Biochemist: Which surface does this 92-residue minibinder cover on its target, an amidohydrolase-related domain-containing protein from Pseudomonadota?

The target sequence: MKPDVHLHLIAYNQATWDGIAPGWLKLDNRANPRPDWFEYWPLRQHLLNTPLDEGAFYGFFSPKFSAKTQLSHAQVTQFVQDAAIDGADVVLFSPQPDMGAFFLNVFEQGETFDAGLIEAFASFLHHIGRSVDLRALVMDSRQIVFSNYFVARPAFWRDWLALNEQLFAVCEGPDSPLNAALTPATTYPGAVQRKVFLMERVASLLLTLDARWKTKAHDPFGMGWSMSRMRDYPTEAVISDALKIAWRDQGFATYLQAFGRVREHFGRHGAPLGGPMR

The starting binder: SLLEIFLNLIVDVFEKSDDEIEKLFYEILKEVKEKLDKTKDKKIREKILKVFQEILMVYYIVYFFDYPLDEEDKKEIIKALKEILEKIKKVG

Computed backbone of the complex, before any changes:
């Protein structure tokens, strides 16, 4: 029997509520009482207050989902049901395959855009009794999740929520050096704080560290790419992802050395790796 | 460095855009690239790369962050970009 798949789009205001296409469940955040937590607040409230069917899959996406992934509700539902037959627990629909492929992991990627992100999150992990060398993690298309675009069984959502609730508690708790590192005073447009970028990266961390989760990724190279010249070099992006997969599977240092050489070629505006076969 | 590699991937992406935000991105990124190309002074290069990371955070918010931006958000972004442009023009 195919599992039920419950796909939500988050409504942040009346315009986003009205724009939700038929088929999607509407996750009502129009009151938006915690705008500083962005998508975490409505996901948190739903997961804390709504019993989940252990036999089902759940997804909670922003209203940008279809534009960023180029997937419909029906396409996502079908892919999740097929993946579930194959034993998947977590099904990934992560866009921006260039960001996933170019960087070693989502924390290296996040640090590029938010200097200090890795140190802050490492301090948080240490605070909760976990020691992880975030700079050394290798993540490929099987673990990388941007925008929280994944559909998962309740058990994964509970682990995701448990870790994010520890982050939430520190950020909402008394002032401390750790609290300040996670919620720096914003010079960012829209009052965005580091905590939101960290919350976004929790799924990727869990999938990287915990081998019991079986994943299936929808092909990210057919989804929306970022605004960078890497979209002109899709073969190189595929090679980069494949080298990280090969390293995770085999452990050969030469795979990461090759990854580094491909990344240097991107710095020369995508000069061909071996000539005109691009 | 990784930041300089990434700069080369984005510096000219917005060169021909008619959008006000994207025009500001291009102006700033061009200034960053030109100033980095002109100096080997480590202290000045660190200042330039710090400004580059400020523009990268705005770039992330506009293009990667999944929250829908309204017209007031766009006004804040334009103001922030103009401030960053003034900052990079004063470096070195």
């Amino acid at each position: 029997m195919k599992p039920d798949v419950h796909l939500h789009l988050i409504a942040y205001n009346q315009a986003t509520w009205d724009g939700i296409a038929p088929g999607w469940l509407k996750l009502d955040n129009r009151a938006n009482p915690r705008p500083d937590w962005f998508e975490y607040w409505p996901l948190r409230q739903h997961l804390l207050n709504t019993p989940l069917d252990e036999g089902a899959f759940y997804g909670f996406f922003s209203p940008k989902f279809s534009a960023k992934t180029q997937l419909s509700h029906a396409q996502v539902t079908q892919f999740v049901q097929d993946a579930a037959i194959d034993g998947a627990d977590v099904v990934l629909f992560s866009p921006q395959p260039d960001m996933g492929a170019f960087f070693l992991n989502v924390f290296e990627q996040g640090e590029t855009f938010d200097a200090g992100l890795i140190e802050a999150f490492a301090s948080f992990l240490h605070h909760i009794g976990r020691s992880v060398d975030l700079r050394a993690l290798v993540m490929d298309s099987r673990q990388i999740v941007f925008s929280n675009y994944f559909v998962a069984r309740p058990a994964f959502w509970r682990d995701w929520l448990a870790l994010n609730e520890q982050l939430f508690a520190v950020c909402e708790g008394p002032d401390s050096p750790l609290n300040a590192a996670l919620t720096p005073a914003t010079t960012y447009p829209g009052a965005v704080q580091r905590k939101v970028f960290l919350m976004e990266r929790v799924a990727s961390l869990l999938l990287t560290l915990d081998a019991r989760w079986k994943t299936k990724a929808h092909d990210p190279f057919g989804m929306g790419w970022s605004m960078s010249r890497m979209r002109d070099y899709p073969t190189e992006a595929v090679i980069s992802d494949a080298l990280k997969i090969a390293w995770r599977d085999q452990g050969f240092a030469t795979y990461l050395q090759a990854f580094g050489r491909v990344r240097e070629h991107f710095g020369r505006h995508g000069a061909p790796l071996g000539g005109p076969m691009r | 460095s990784l930041l300089e590699i990434f700069l080369n991937l984005i510096v000219d992406v917005f060169e021909k855009s008619d959008d006000e935000i994207e025009k500001l991105f291009y102006e700033i990124l061009k200034e960053v690239k030109e100033k980095l190309d002109k100096t080997k002074d480590k202290k000045i290069r660190e200042k330039i790369l710090k400004v580059f990371q400020e523009i990268l955070m705005v770039y992330y918010i506009v293009y990667f962050f999944d929250y829908p931006l309204d017209e007031e958000d766009k006004k804040e972004i334009i103001k922030a970009l103009k401030e960053i442009l003034e900052k990079i023009k004063k470096v070195g």

Structural biologist: A largely hydrophobic patch around the target's Phe113, Phe197 and Met227, bordered by charged residues. The binder's first and third helices and a loop cover most of it. All structures and binding effects here are computed and would need experimental confirmation.

Biochemist: The first design combines Leu2His, Tyr60Val and Pro68Asp. Binder Leu2 packs against target Phe102, Phe103, Glu108 and Arg263. Tyr60 lies on Phe113 and Phe197 and hydrogen-bonds to Glu200 and Arg201, while Pro68 grazes Lys64. Is binding expected to rise or fall?

Structural biologist: It is predicted to fall sharply. His2 keeps only Glu108, and Val60 makes no hydrogen bonds. Those losses probably outweigh Asp68's new salt bridge to target Lys64.

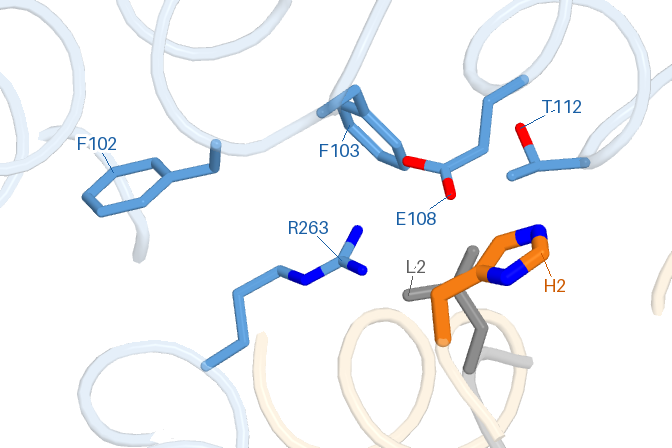
Leu2His near target Phe102, Phe103 and Glu108, with the old side chain gray, the new orange and target residues blue. Dashes in these pictures mark polar contacts in a single prediction; only those that persist from model to model count as bonds in the text.

Biochemist: Would Leu2Gly with Tyr67Leu hurt the modelled grip? Binder Tyr67, in the loop, rests on target Tyr12 and Phe38.

Structural biologist: Yes, predicted binding weakens. Gly2 makes no lasting contact and Leu67 loses Tyr12, so less hydrophobic surface is probably buried.

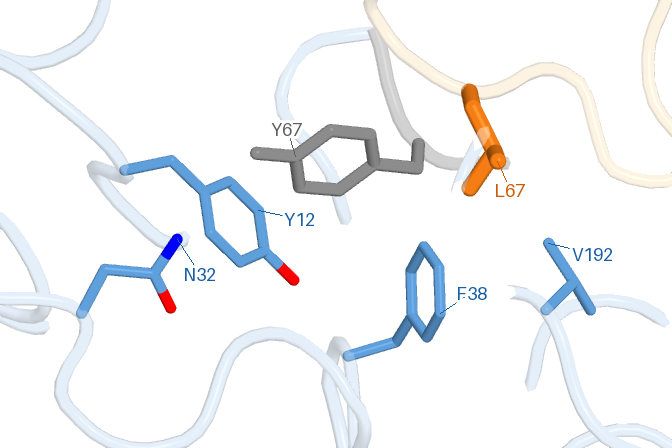
Tyr67Leu with target Tyr12 and Phe38.

Biochemist: Does Leu2Glu with Phe6His improve computed binding? Phe6, a turn along from Leu2, touches target Met99 and Phe113.

Structural biologist: No, it is predicted to be much worse. Glu2 disengages, and His6 shifts to target Phe103 and Thr112. Polar groups seem ill suited to this oily patch.

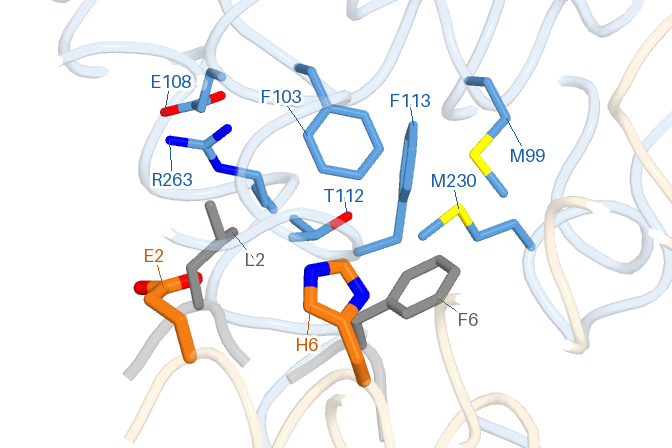
Phe6His and Leu2Glu with target Met99, Phe103 and Phe113.

Biochemist: Is the design with Asp12Ala, Phe14Leu and Tyr63Leu better or worse? Binder Asp12 pairs with target Arg229, and both rings touch Met227.

Structural biologist: Far worse, by prediction. No reliable bound arrangement emerges, so contacts cannot explain it.

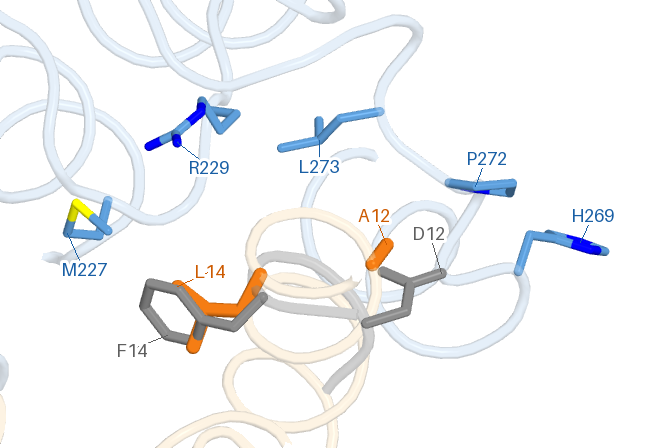
Asp12Ala and Phe14Leu with target Met227 and Arg229.

Biochemist: Rate Phe14Val, Leu56Gln and Met57Val for predicted affinity. In the third helix, Leu56 touches target Thr112 and Phe113, and Met57 touches Asp114, Tyr188 and Phe197.

Structural biologist: Strongly negative, most likely. Gln56 adds a hydrogen bond to Thr112's backbone, but Val14 leaves Met227 and Val57 loses Asp114. The valines may be too short.

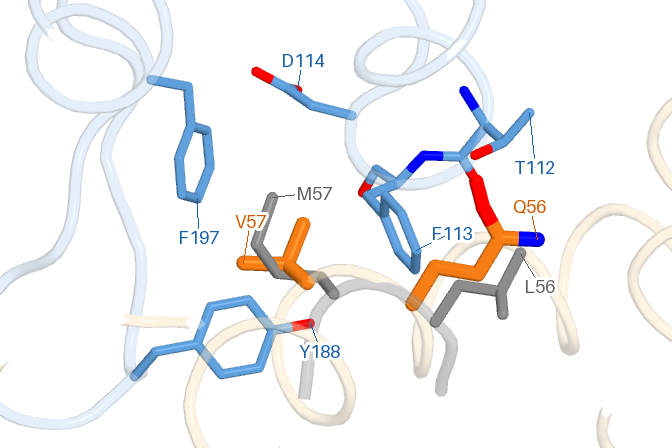
Met57Val and Leu56Gln with target Thr112, Phe113 and Phe197.

Biochemist: How does Leu3Lys with Met57Tyr compare? Binder Leu3 only brushes target Thr112.

Structural biologist: Predicted binding is better, and this becomes the parent sequence. Lys3 settles against Thr112. Tyr57 keeps Phe197 and hydrogen-bonds to Val192's backbone, while binder Gln53 gains a bond to Phe113's backbone. These may outweigh losses such as Asp12's salt bridge, though neither mutation is isolated.

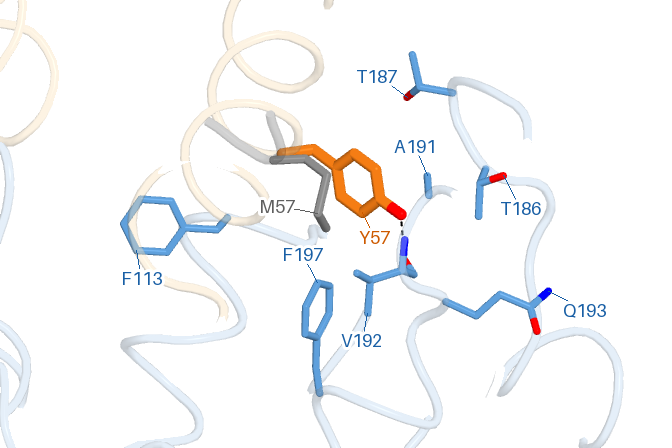
Met57Tyr with target Val192 and Phe197.

Biochemist: Would Leu2Met, Phe6Ile and Ile77Pro be expected to raise or lower binding? Here Leu2 touches target Phe103, Glu108 and Arg263; Phe6 touches Met99, Phe113, Ser228 and Met230; and Ile77 touches Tyr188.

Structural biologist: They are predicted to lower it. Met2 loses Glu108, and Ile6 keeps only Phe113, suggesting that hydrophobicity without reach is insufficient. Pro77 still meets Tyr188 but may strain the fourth helix.

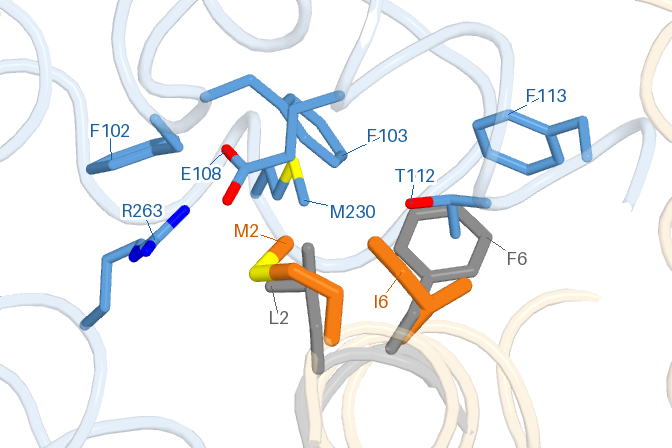
Leu2Met and Phe6Ile with target Phe103, Phe113 and Met230.

Biochemist: Would Asp12Glu with Phe65Trp weaken the modelled grip? Asp12 now has no steady partner, while Phe65 nestles among target Phe38, Val192, Val196, Phe197 and Glu200.

Structural biologist: Yes, greatly, in the prediction. Glu12 hardly reaches Arg229, and Trp65 keeps those neighbors except Glu200. The larger ring may fit awkwardly, but the contacts hardly explain such a drop.

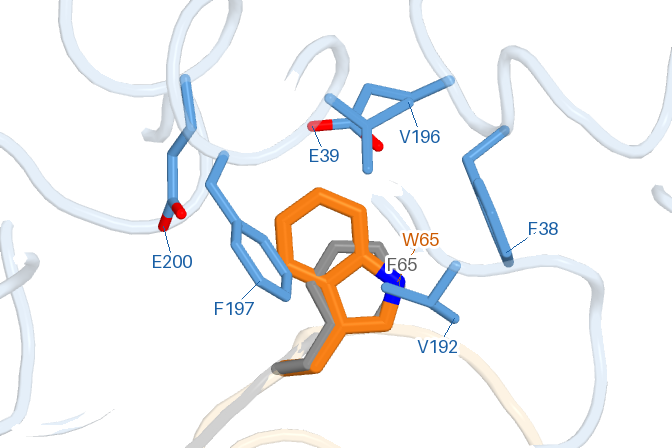
Phe65Trp with target Phe38, Val196 and Phe197.

Biochemist: Are Val13Trp, Lys33Glu and Gln53Glu predicted to improve binding? Val13 lies along target residues 227 to 229, Lys33 has no stable contact, and Gln53 hydrogen-bonds to the backbone of Thr112 and Phe113.

Structural biologist: No, computed binding worsens. Trp13 additionally reaches Arg231, but binder Phe14 loses Met227. Glu53 forfeits both hydrogen bonds, probably because a carboxylate cannot donate them as an amide does.

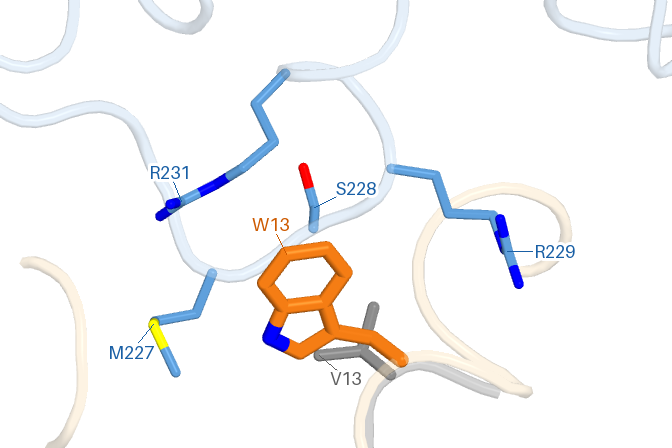
Val13Trp with target Met227, Arg229 and Arg231.

Biochemist: Better or worse with Tyr63Leu and Pro68Asn? Tyr63 touches target Met227, and Pro68 now touches Tyr12 and Pro63.

Structural biologist: Worse, as modelled. Leu63 keeps Met227, while Asn68 trades its packing for a hydrogen bond to Lys64. Binder Phe64 also loses Gln96 and Met99, so proline may help shape the loop.

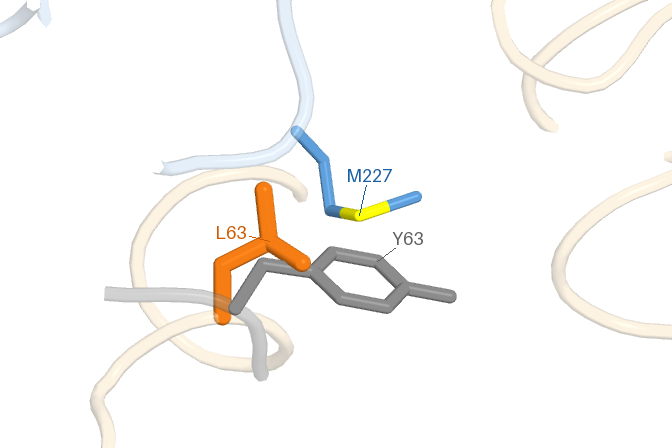
Tyr63Leu with target Met227.

Biochemist: Rate Phe6Asn with Glu76Ser. Phe6 sits among the target's methionines and Phe113, and Glu76 leans on Tyr188.

Structural biologist: Negative for predicted affinity. Asn6 touches only Thr112, and Ser76 just skims Pro189. Both seem too small to replace the lost packing.

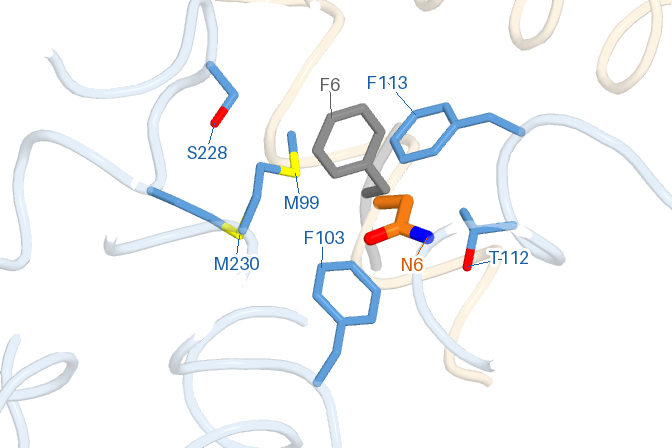
Phe6Asn with target Met99, Thr112 and Phe113.

Biochemist: Are Ile5Met, Lys42Pro and Phe64Glu together better, worse or the same? Ile5 touches target Gly267, Lys42 has no regular partner, and Phe64 packs against Gln96, Met99 and Phe146.

Structural biologist: Better, by prediction, making this the parent sequence. Met5 adds Arg263, and Pro42 remains unengaged. Glu64 keeps Met99 and hydrogen-bonds to Gln96 and Met227's backbone, and its own backbone bonds to Lys68 and Gln96. This site plausibly welcomes a polar group, although the credit cannot be divided.

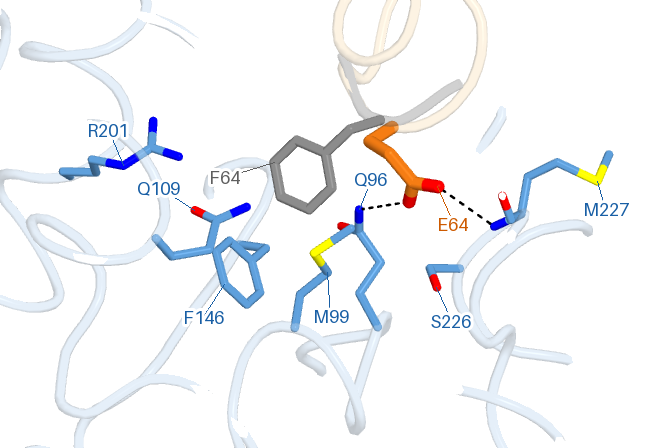
Phe64Glu with target Gln96, Met99 and Met227.

Biochemist: Is Leu2Ile with Gln53Tyr predicted to raise or lower binding? Leu2 still touches target Phe103, Glu108 and Arg263, and Gln53 still holds the backbone of Thr112 and Phe113.

Structural biologist: The pair is expected to lower it. Ile2 swaps Arg263 for Thr112, and Tyr53 finds no steady partner. Losing the amide's hydrogen bonds is again a plausible cost.

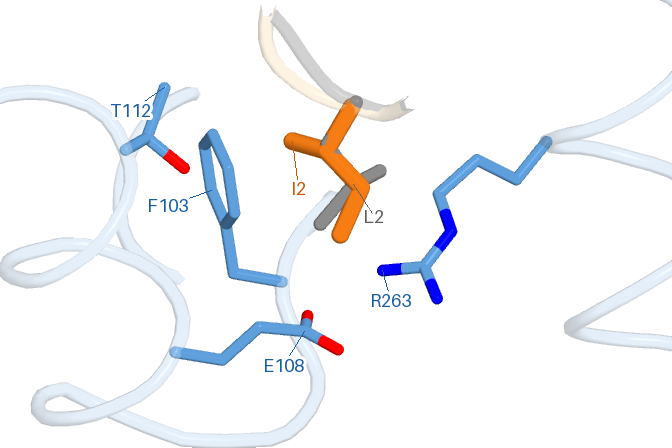
Leu2Ile with target Phe103, Thr112 and Arg263.

Biochemist: Would Leu2Ala, Tyr60Leu and Ala80Leu be expected to hurt the grip? Tyr60 now hydrogen-bonds to target Gln109 and Arg201 while covering Phe113 and Phe197. Ala80 touches Tyr188.

Structural biologist: Yes, the predicted loss is large. Ala2 keeps only Phe103, and Leu80 finds nothing new. Leu60 retains both phenylalanines but no hydrogen bonds, suggesting that tyrosine's hydroxyl matters.

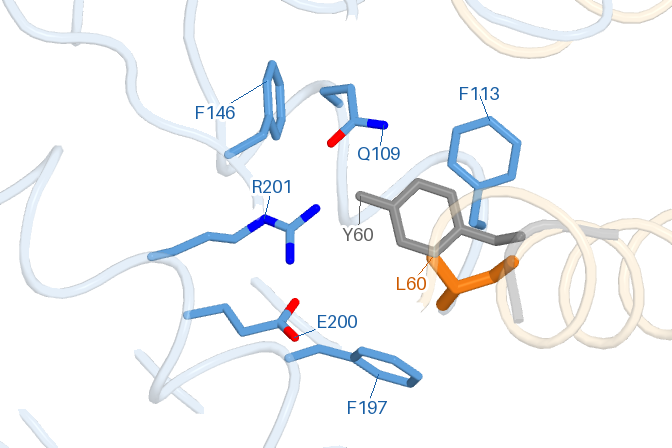
Tyr60Leu with target Gln109, Phe113 and Arg201.

Biochemist: Do Tyr57Trp, Tyr60Thr and Glu76Ala improve modelled binding? Alongside Tyr60, Tyr57 touches target Thr187, Ala191 and Phe197 and bonds to Val192's backbone. Glu76 bonds to Gly190's backbone.

Structural biologist: No, expected binding worsens. Trp57 touches Asp114 and Phe197, Thr60 only Phe197, and Ala76 only Pro189. All three lose their hydrogen bonds, a likely cause. Threonine's hydroxyl presumably cannot reach far enough.

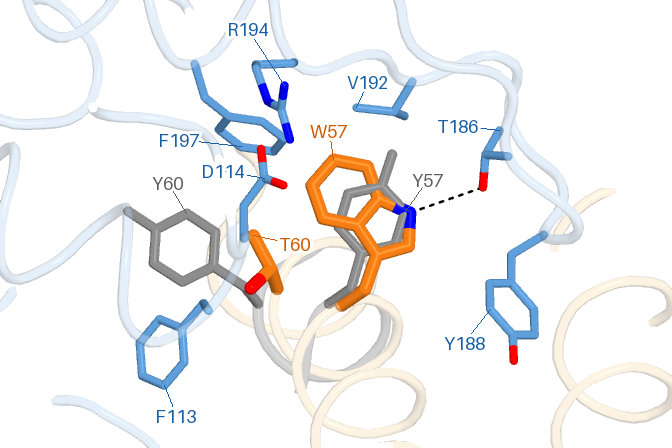
Tyr57Trp and Tyr60Thr with target Phe113, Val192 and Phe197.

Biochemist: Which design is best overall?

Structural biologist: The one carrying Leu3Lys, Ile5Met, Lys42Pro, Met57Tyr and Phe64Glu. It is predicted to bind better than the start, with a confidently modelled interface.

Its sequence: SLKEMFLNLIVDVFEKSDDEIEKLFYEILKEVKEKLDKTKDPKIREKILKVFQEILYVYYIVYEFDYPLDEEDKKEIIKALKEILEKIKKVG

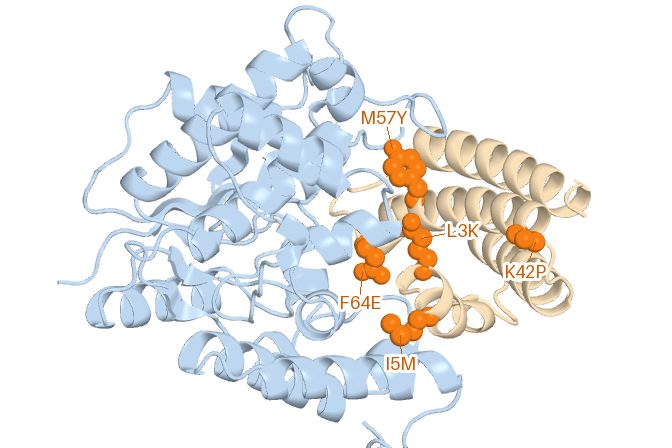
The final complex, with the target pale blue, the binder pale orange and mutated side chains as orange spheres.

Biochemist: What does this target want from a binder?

Structural biologist: The predictions favor hydrophobic packing supported by well-placed hydrogen bonds. On the binder, that means Leu2 against target Phe103, Phe6 against Met99 and Phe113, Phe14 and Tyr63 around Met227, and Phe65 beside Phe38 and Phe197. Tyrosines at 57 and 60 supply both a ring and a hydroxyl. Position 53 suits an amide facing the target's backbone, and 64 accommodates glutamate beside Gln96.

They disfavor small or polar residues at 2 and 6, shorter side chains at 60, and extra bulk at 13, 57 or 65. Since mutations always come in groups here, each preference remains an inference.